Engineer: The target is a Halobacterial output domain-containing protein from unclassified Haladaptatus: MSQDSDGHGPILNEANHGDGRISETVIDAITEVVEDSSTEIEPLYESIDPDALEDLFDRRPGKDVPTRVEFRHEEFSIAVEENGRVVIYDAR

The starting nanobody, numbered sequentially like the target, is: DVQLQESGGGSVQAGGSLTLSCTASGLIGSGNNMGWYRQAPGKERELIATITPYDDAIYKDSVQGRFIITRDNTGDNTKSTVTLQMNRLKPEDTAVYYCNTWEARTGRKTWGQGTRVTVSS

Predicted starting complex, target first:
Amino acid sequence: MSQDSDGHGPILNEANHGDGRISETVIDAITEVVEDSSTEIEPLYESIDPDALEDLFDRRPGKDVPTRVEFRHEEFSIAVEENGRVVIYDAR
Amino acid sequence: DVQLQESGGGSVQAGGSLTLSCTASGLIGSGNNMGWYRQAPGKERELIATITPYDDAIYKDSVQGRFIITRDNTGDNTKSTVTLQMNRLKPEDTAVYYCNTWEARTGRKTWGQGTRVTVSS
């Protein structure tokens, strides 16, 4: 579970992408964190190829799905987990 | 236009190591992902490692801890070299390995010609 022993800042939001696109879930979760719409957030594709992210988490039978991946986007660290969980951390 | 130059590969006994290299030139801007895919006989091509513009390395579990992706850019961001250090190789790693770039500003994907890696038991 989210403990500071992982070297992250606090969890700012969580979501589950289910059968949807991971990149959309990530952006929605960040948008919820940045409640003030005057804050500029770069598009996610500036930090990761969104198709590569989908390819990594191909859940068809027999596919190797990572247990967890992490990448940075601006002041956030983003984790995507095998079970569909998306976590937004403060990475300042 | 982005141009890729791949090198490395070959045959090695199980437990051995190989280093693949890929230099992309003609890149536009700094928001580029690079990665490695592989295609084993009878299998679909799969992404095994990618590196973000922030130098976050992301791996499939089957290679996590054995393969290391690193990236070195020249000073003007028009040329980037990605390296895949492959350690503790297994026969299951036998495949054609493809370097890939993705340019954020254009949406363009560019693929290398493929580099054969054979791991014998």

Analyst: All structures and binding effects here come from computation, not measurement.

Engineer: Is the Y54F/W102Y mutant a better binder than the starting design?

Analyst: No, they are predicted to be on par. In CDR2, F54 keeps a backbone hydrogen bond to target R72 but loses packing against it and the bond to target E74. In CDR3, Y102 covers target Y45, D49 and P50 as tryptophan does. Neither change is kept.

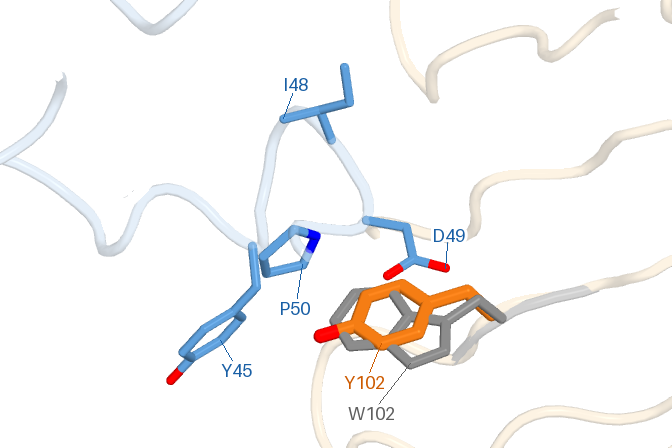
W102Y beside target Y45, D49 and P50, with the old side chain gray, the new one orange and target residues blue. The close-ups each come from a single predicted structure, whose polar contacts are dashed; the text counts only contacts that most of the models share.

Engineer: Is W102F favourable or unfavourable for binding?

Analyst: Favourable, by prediction, so it becomes the incumbent. Phenylalanine meets the same target residues, Y45, D49 and P50, while some CDR2 contacts disappear. The smaller ring may fit better, but the contacts don't explain the gain.

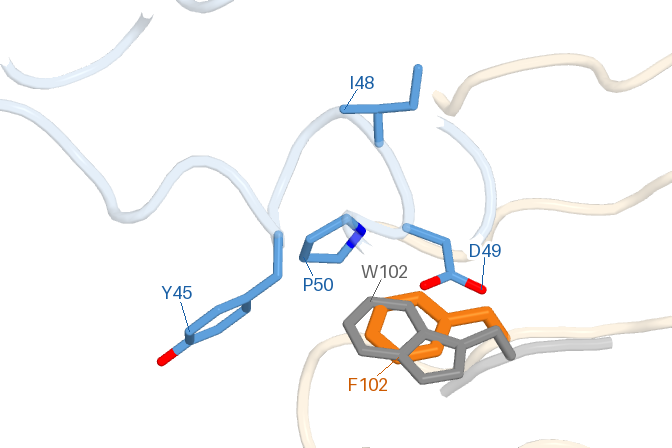
W102F with target Y45, I48, D49 and P50.

Engineer: Is N33L/I58F an upgrade or a downgrade?

Analyst: A large predicted downgrade, with no reliable bound arrangement. The incumbent's N33, in CDR1, hydrogen-bonds to target D49's backbone, and its I58, in CDR2, rests on target L56, V69 and F71. Leucine's side chain cannot make that bond and phenylalanine may crowd the patch; either could be responsible.

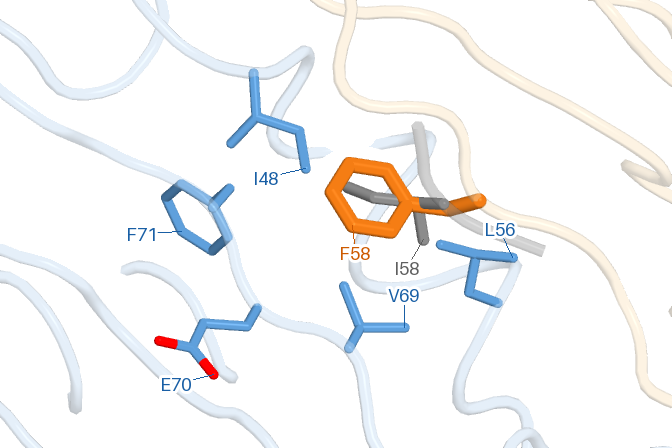
I58F with target L56, V69 and F71.

Engineer: How does D56N/I58S affect the bound state?

Analyst: The modelled complex is strongly destabilised. Binder N56 preserves the aspartate's contacts with target F71 and R72, but S58 reaches only target V69, losing L56 and F71. A small polar side chain probably covers this hydrophobic patch poorly, though the changes aren't separated.

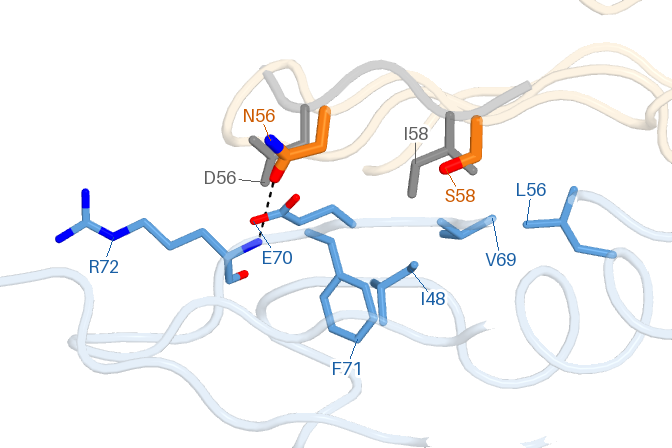
D56N/I58S with target L56, V69, F71 and R72.

Engineer: Is Y54G/D56S predicted to bind more strongly?

Analyst: No, more weakly. Glycine gives up the tyrosine's contacts with target S47, R72 and E74. Serine still touches target F71 but loses the hydrogen bond to R72's backbone, so trimming both side chains seems to loosen CDR2's hold.

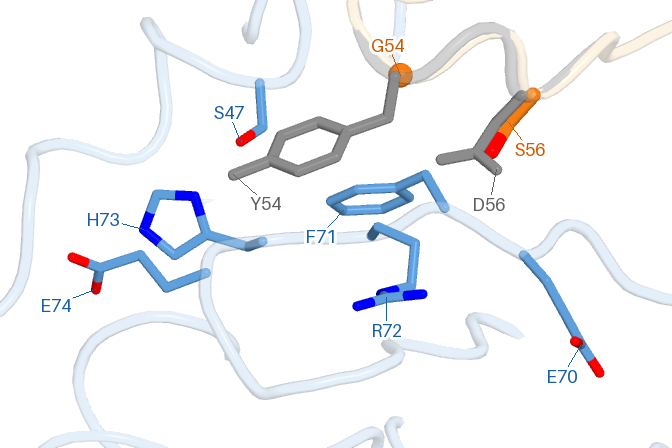
Y54G/D56S with target S47, F71, R72 and E74.

Engineer: What does Y54W/F102H do to binding?

Analyst: It leaves predicted binding about as is, and the incumbent stays. W54 lies against target S47, R72 and H73 but loses the bond to E74. H102 keeps a ring against target Y45 and D49 while missing P50. Both may be tolerated, or their effects may cancel.

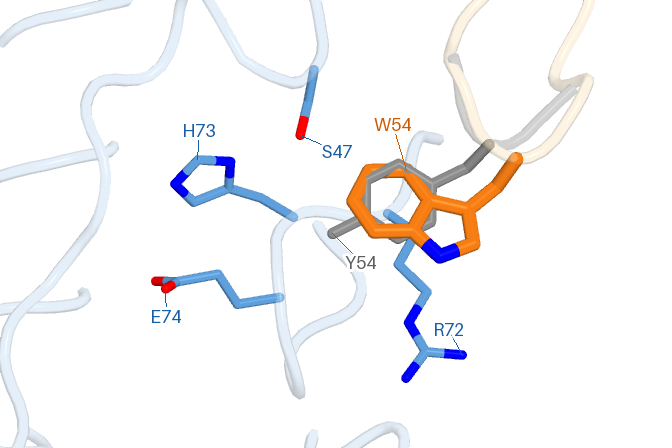
Y54W with target S47, R72, H73 and E74.

Engineer: Does Y54R/F102E make a better binder than the incumbent?

Analyst: No, it is predicted to be far poorer, and no dependable complex emerges. Arginine would replace a ring lying against target R72, and glutamate one lying against target D49. Like-charge repulsion is plausible at both sites.

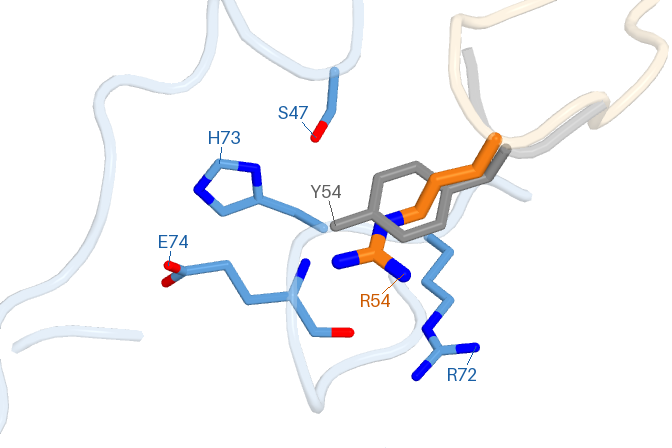
Y54R laid onto the earlier design's pose, near target S47, R72 and E74.

Engineer: Is Y59R/F102T favourable or unfavourable?

Analyst: Very unfavourable in the prediction. The binder's Y59, in CDR2, only grazes target P66 and V69, and arginine finds no lasting partner. T102 hydrogen-bonds to target D49 but abandons Y45 and P50. That bond may be poor compensation for a ring, although R59 could also contribute.

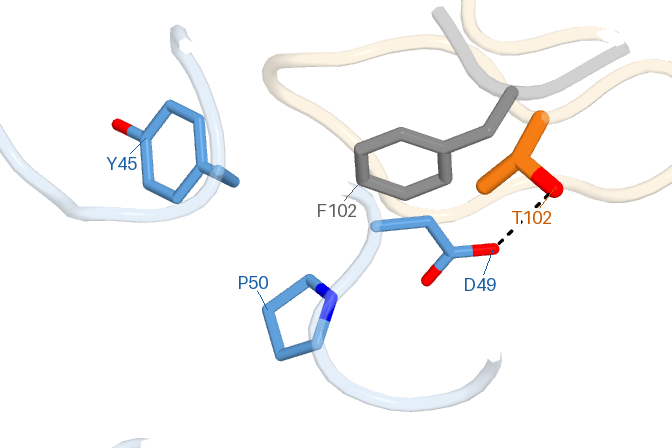
F102T with target Y45, D49 and P50.

Engineer: Would Y54L/D56I be an upgrade or a downgrade?

Analyst: A predicted downgrade. Binder L54 only brushes target R72, and I56 skims target E70 and F71. The hydrogen bonds to the backbones of target R72 and E74 vanish, and the hydrophobic replacements add little packing in return.

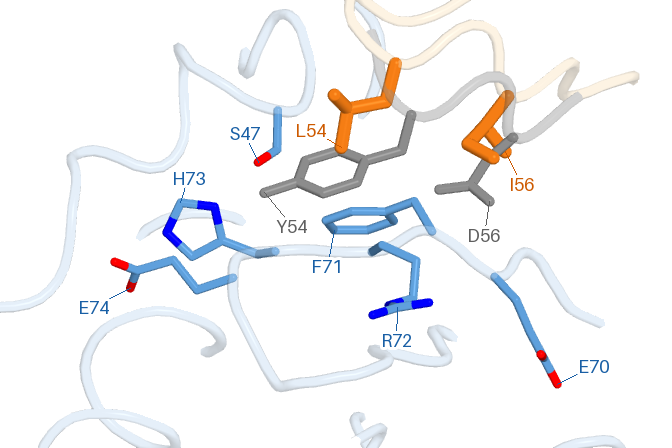
Y54L/D56I with target E70, F71, R72 and E74.

Engineer: What is the impact of F102L on the bound state?

Analyst: It is destabilised in the model. Leucine still meets target Y45 and D49 but misses P50, and binder A104 loses Y45. Histidine also misses P50 without a net penalty, albeit alongside Y54W, so a flat ring may matter more than that contact.

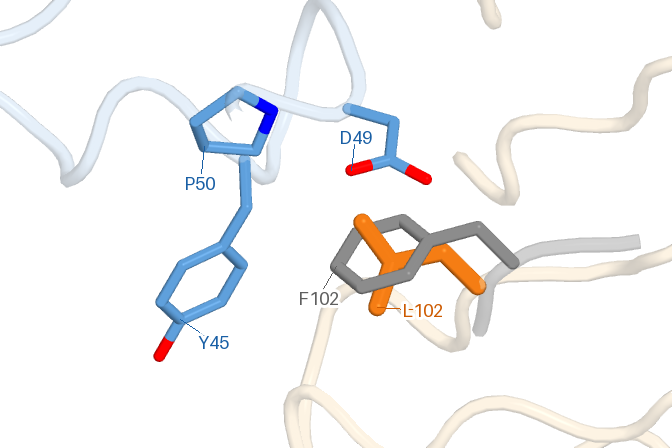
F102L with target Y45, D49 and P50.

Engineer: Is Y54L/G107R expected to bind more strongly?

Analyst: Yes, it appears to, and it becomes the incumbent. In CDR3, R107 reaches target Y45, where glycine has no stable contact. L54 loses target S47 and E74 but packs against R72 and makes a backbone hydrogen bond to it. Framework Y37 and L47 also engage target D55. Extra coverage of Y45 may help, but neither change can take sole credit.

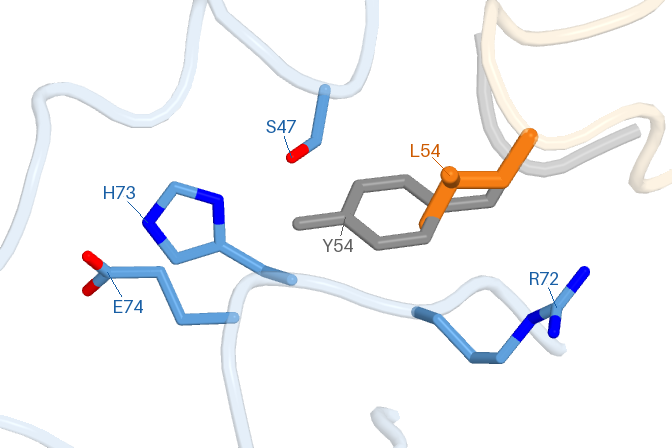
Y54L with target S47, R72 and E74.

Engineer: How does I58R alter binding?

Analyst: It severely erodes predicted binding, leaving no trustworthy placement. Isoleucine sits against target L56, V69 and F71, and burying a long, charged side chain among these hydrophobic residues is probably costly.

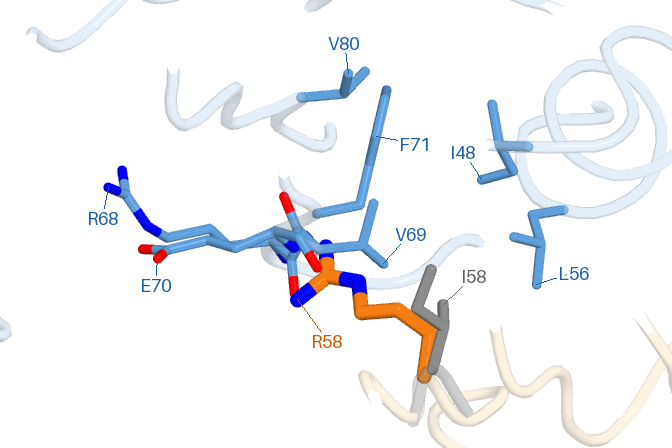
I58R laid onto the earlier design's pose, near target L56, V69 and F71.

Engineer: Is T52W/L54E a better binder than the incumbent?

Analyst: No, far poorer by prediction. In CDR2, W52 extends threonine's contact with target I48 to L56 and F71. However, E54 lets go of target R72 despite the opposite charge, and binder P53 loses target S47. The bulky ring may displace the loop, or glutamate may simply pack badly.

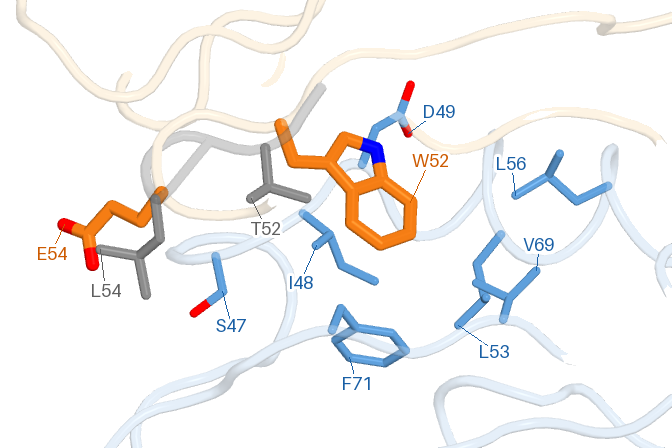
T52W/L54E with target S47, I48, L56 and F71.

Engineer: Is N33S/R107L favourable or unfavourable?

Analyst: Neither; it looks neutral in the prediction and isn't kept. S33 loses the hydrogen bond to target D49 and only grazes it and I48. L107 contacts target Y45 as arginine does. This suggests that neither the bond nor the charge at binder position 107 is essential.

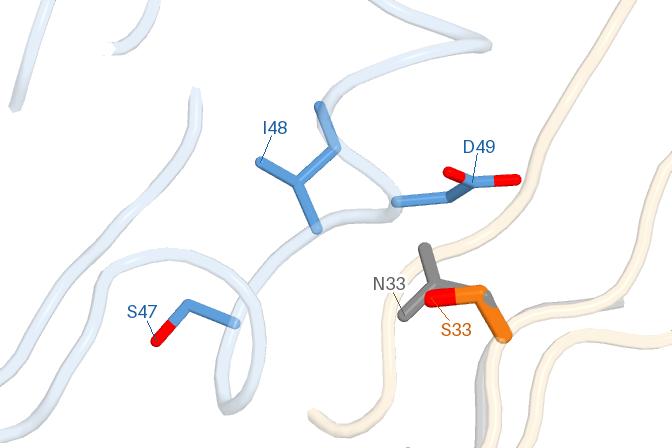
N33S with target S47, I48 and D49.

Engineer: Is N33S/I58L an upgrade or a downgrade?

Analyst: A predicted upgrade, and the new incumbent. S33 again makes only glancing contact with target I48 and D49. L58 covers target L56, V69 and F71 like isoleucine, and framework K60 gains a hydrogen bond to target L56's backbone. Leucine's different branching may seat this region better, though it isn't tested alone.

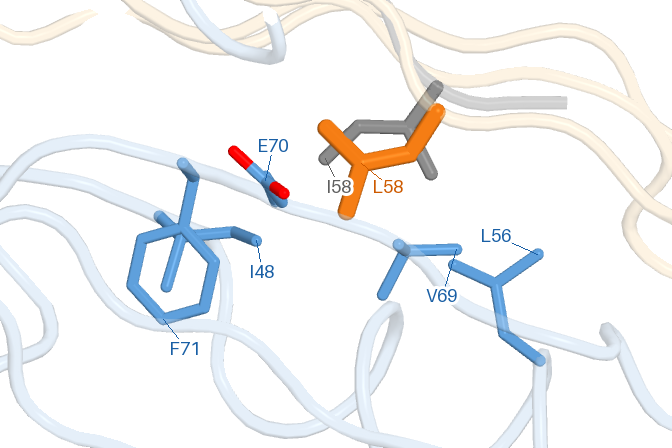
I58L with target L56, V69 and F71.

Engineer: What does L58I/Y59F do to the bound state?

Analyst: It destabilises the computed complex. Binder I58 keeps target L56 and V69 but loses F71, and binder K60's bond to target L56 disappears. F59 stays peripheral, like tyrosine. That fits a preference for leucine, though Y59F may contribute.

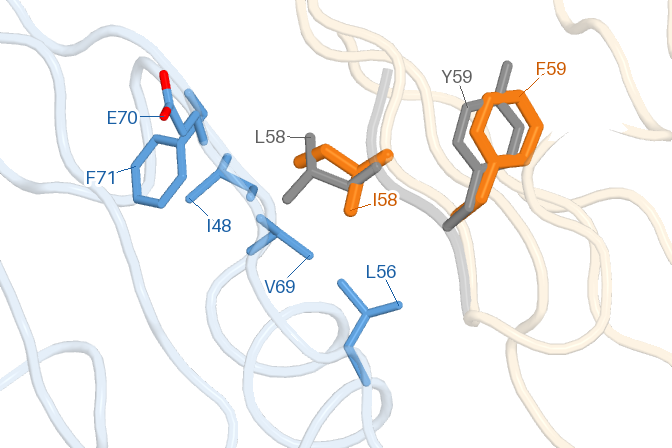
L58I/Y59F with target L56, V69 and F71.

Engineer: Is T50N/Y59F predicted to bind more strongly?

Analyst: No, it appears comparable, so the incumbent stands. In CDR2, T50 brushes target A52 and L56, while N50 brushes I48 and A52. F59 keeps tyrosine's faint contacts. If Y59F is harmless, the previous mutant's loss points to L58I.

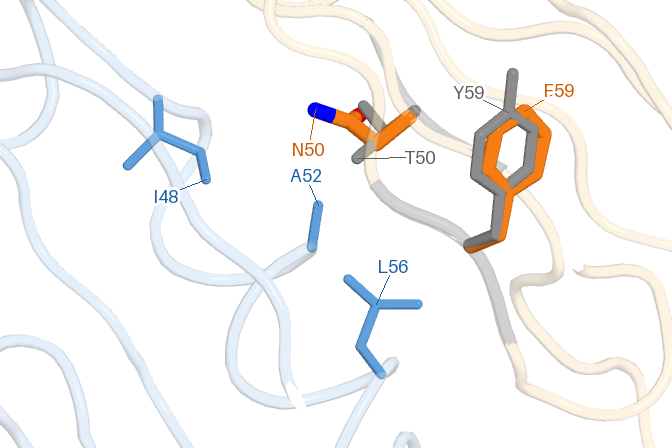
T50N/Y59F with target I48, A52 and L56.

Engineer: Which design is best overall?

Analyst: The one carrying N33S/Y54L/I58L/W102F/G107R, predicted to bind far better than the start, with a confidently modelled interface: DVQLQESGGGSVQAGGSLTLSCTASGLIGSGNSMGWYRQAPGKERELIATITPLDDALYKDSVQGRFIITRDNTGDNTKSTVTLQMNRLKPEDTAVYYCNTFEARTRRKTWGQGTRVTVSS

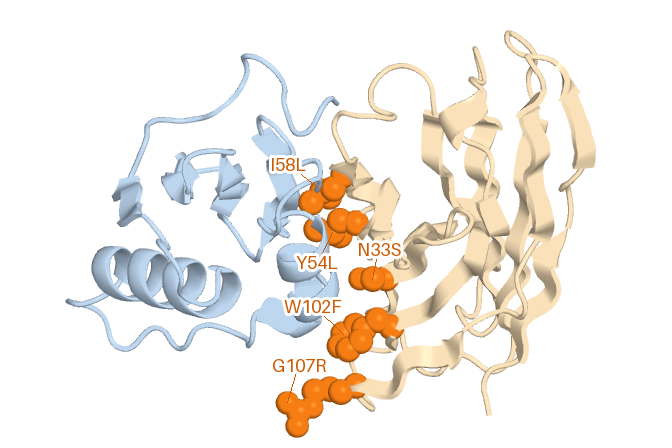
The final complex, with the target pale blue, the binder pale orange and side chains that differ from the start as orange spheres.

Engineer: What does this target want from a binder?

Analyst: The predictions favour a medium-sized aliphatic side chain, preferably leucine, at binder position 58, against target L56, V69 and F71. They favour a compact aromatic ring at 102, with phenylalanine best supported, over target Y45, D49 and P50. Arginine or leucine at 107 can also reach Y45.

Along target F71 and R72, they favour a hydrogen-bonding side chain such as aspartate at binder 56, and leucine or an aromatic at 54. The binder's unchanged residues supply much of the polar interface: Y37 meets target D55, E44 pairs with target R60, K60 through S62 hold the target's loop from D64 to T67, and K109 pairs with target D49 and D51.

The clearest things to avoid are arginine at binder 58 and leucine at 102. Paired changes also caution against serine or phenylalanine at 58, glycine or a charge at 54, threonine or glutamate at 102, tryptophan at 52, and losing the hydrogen bond at 56.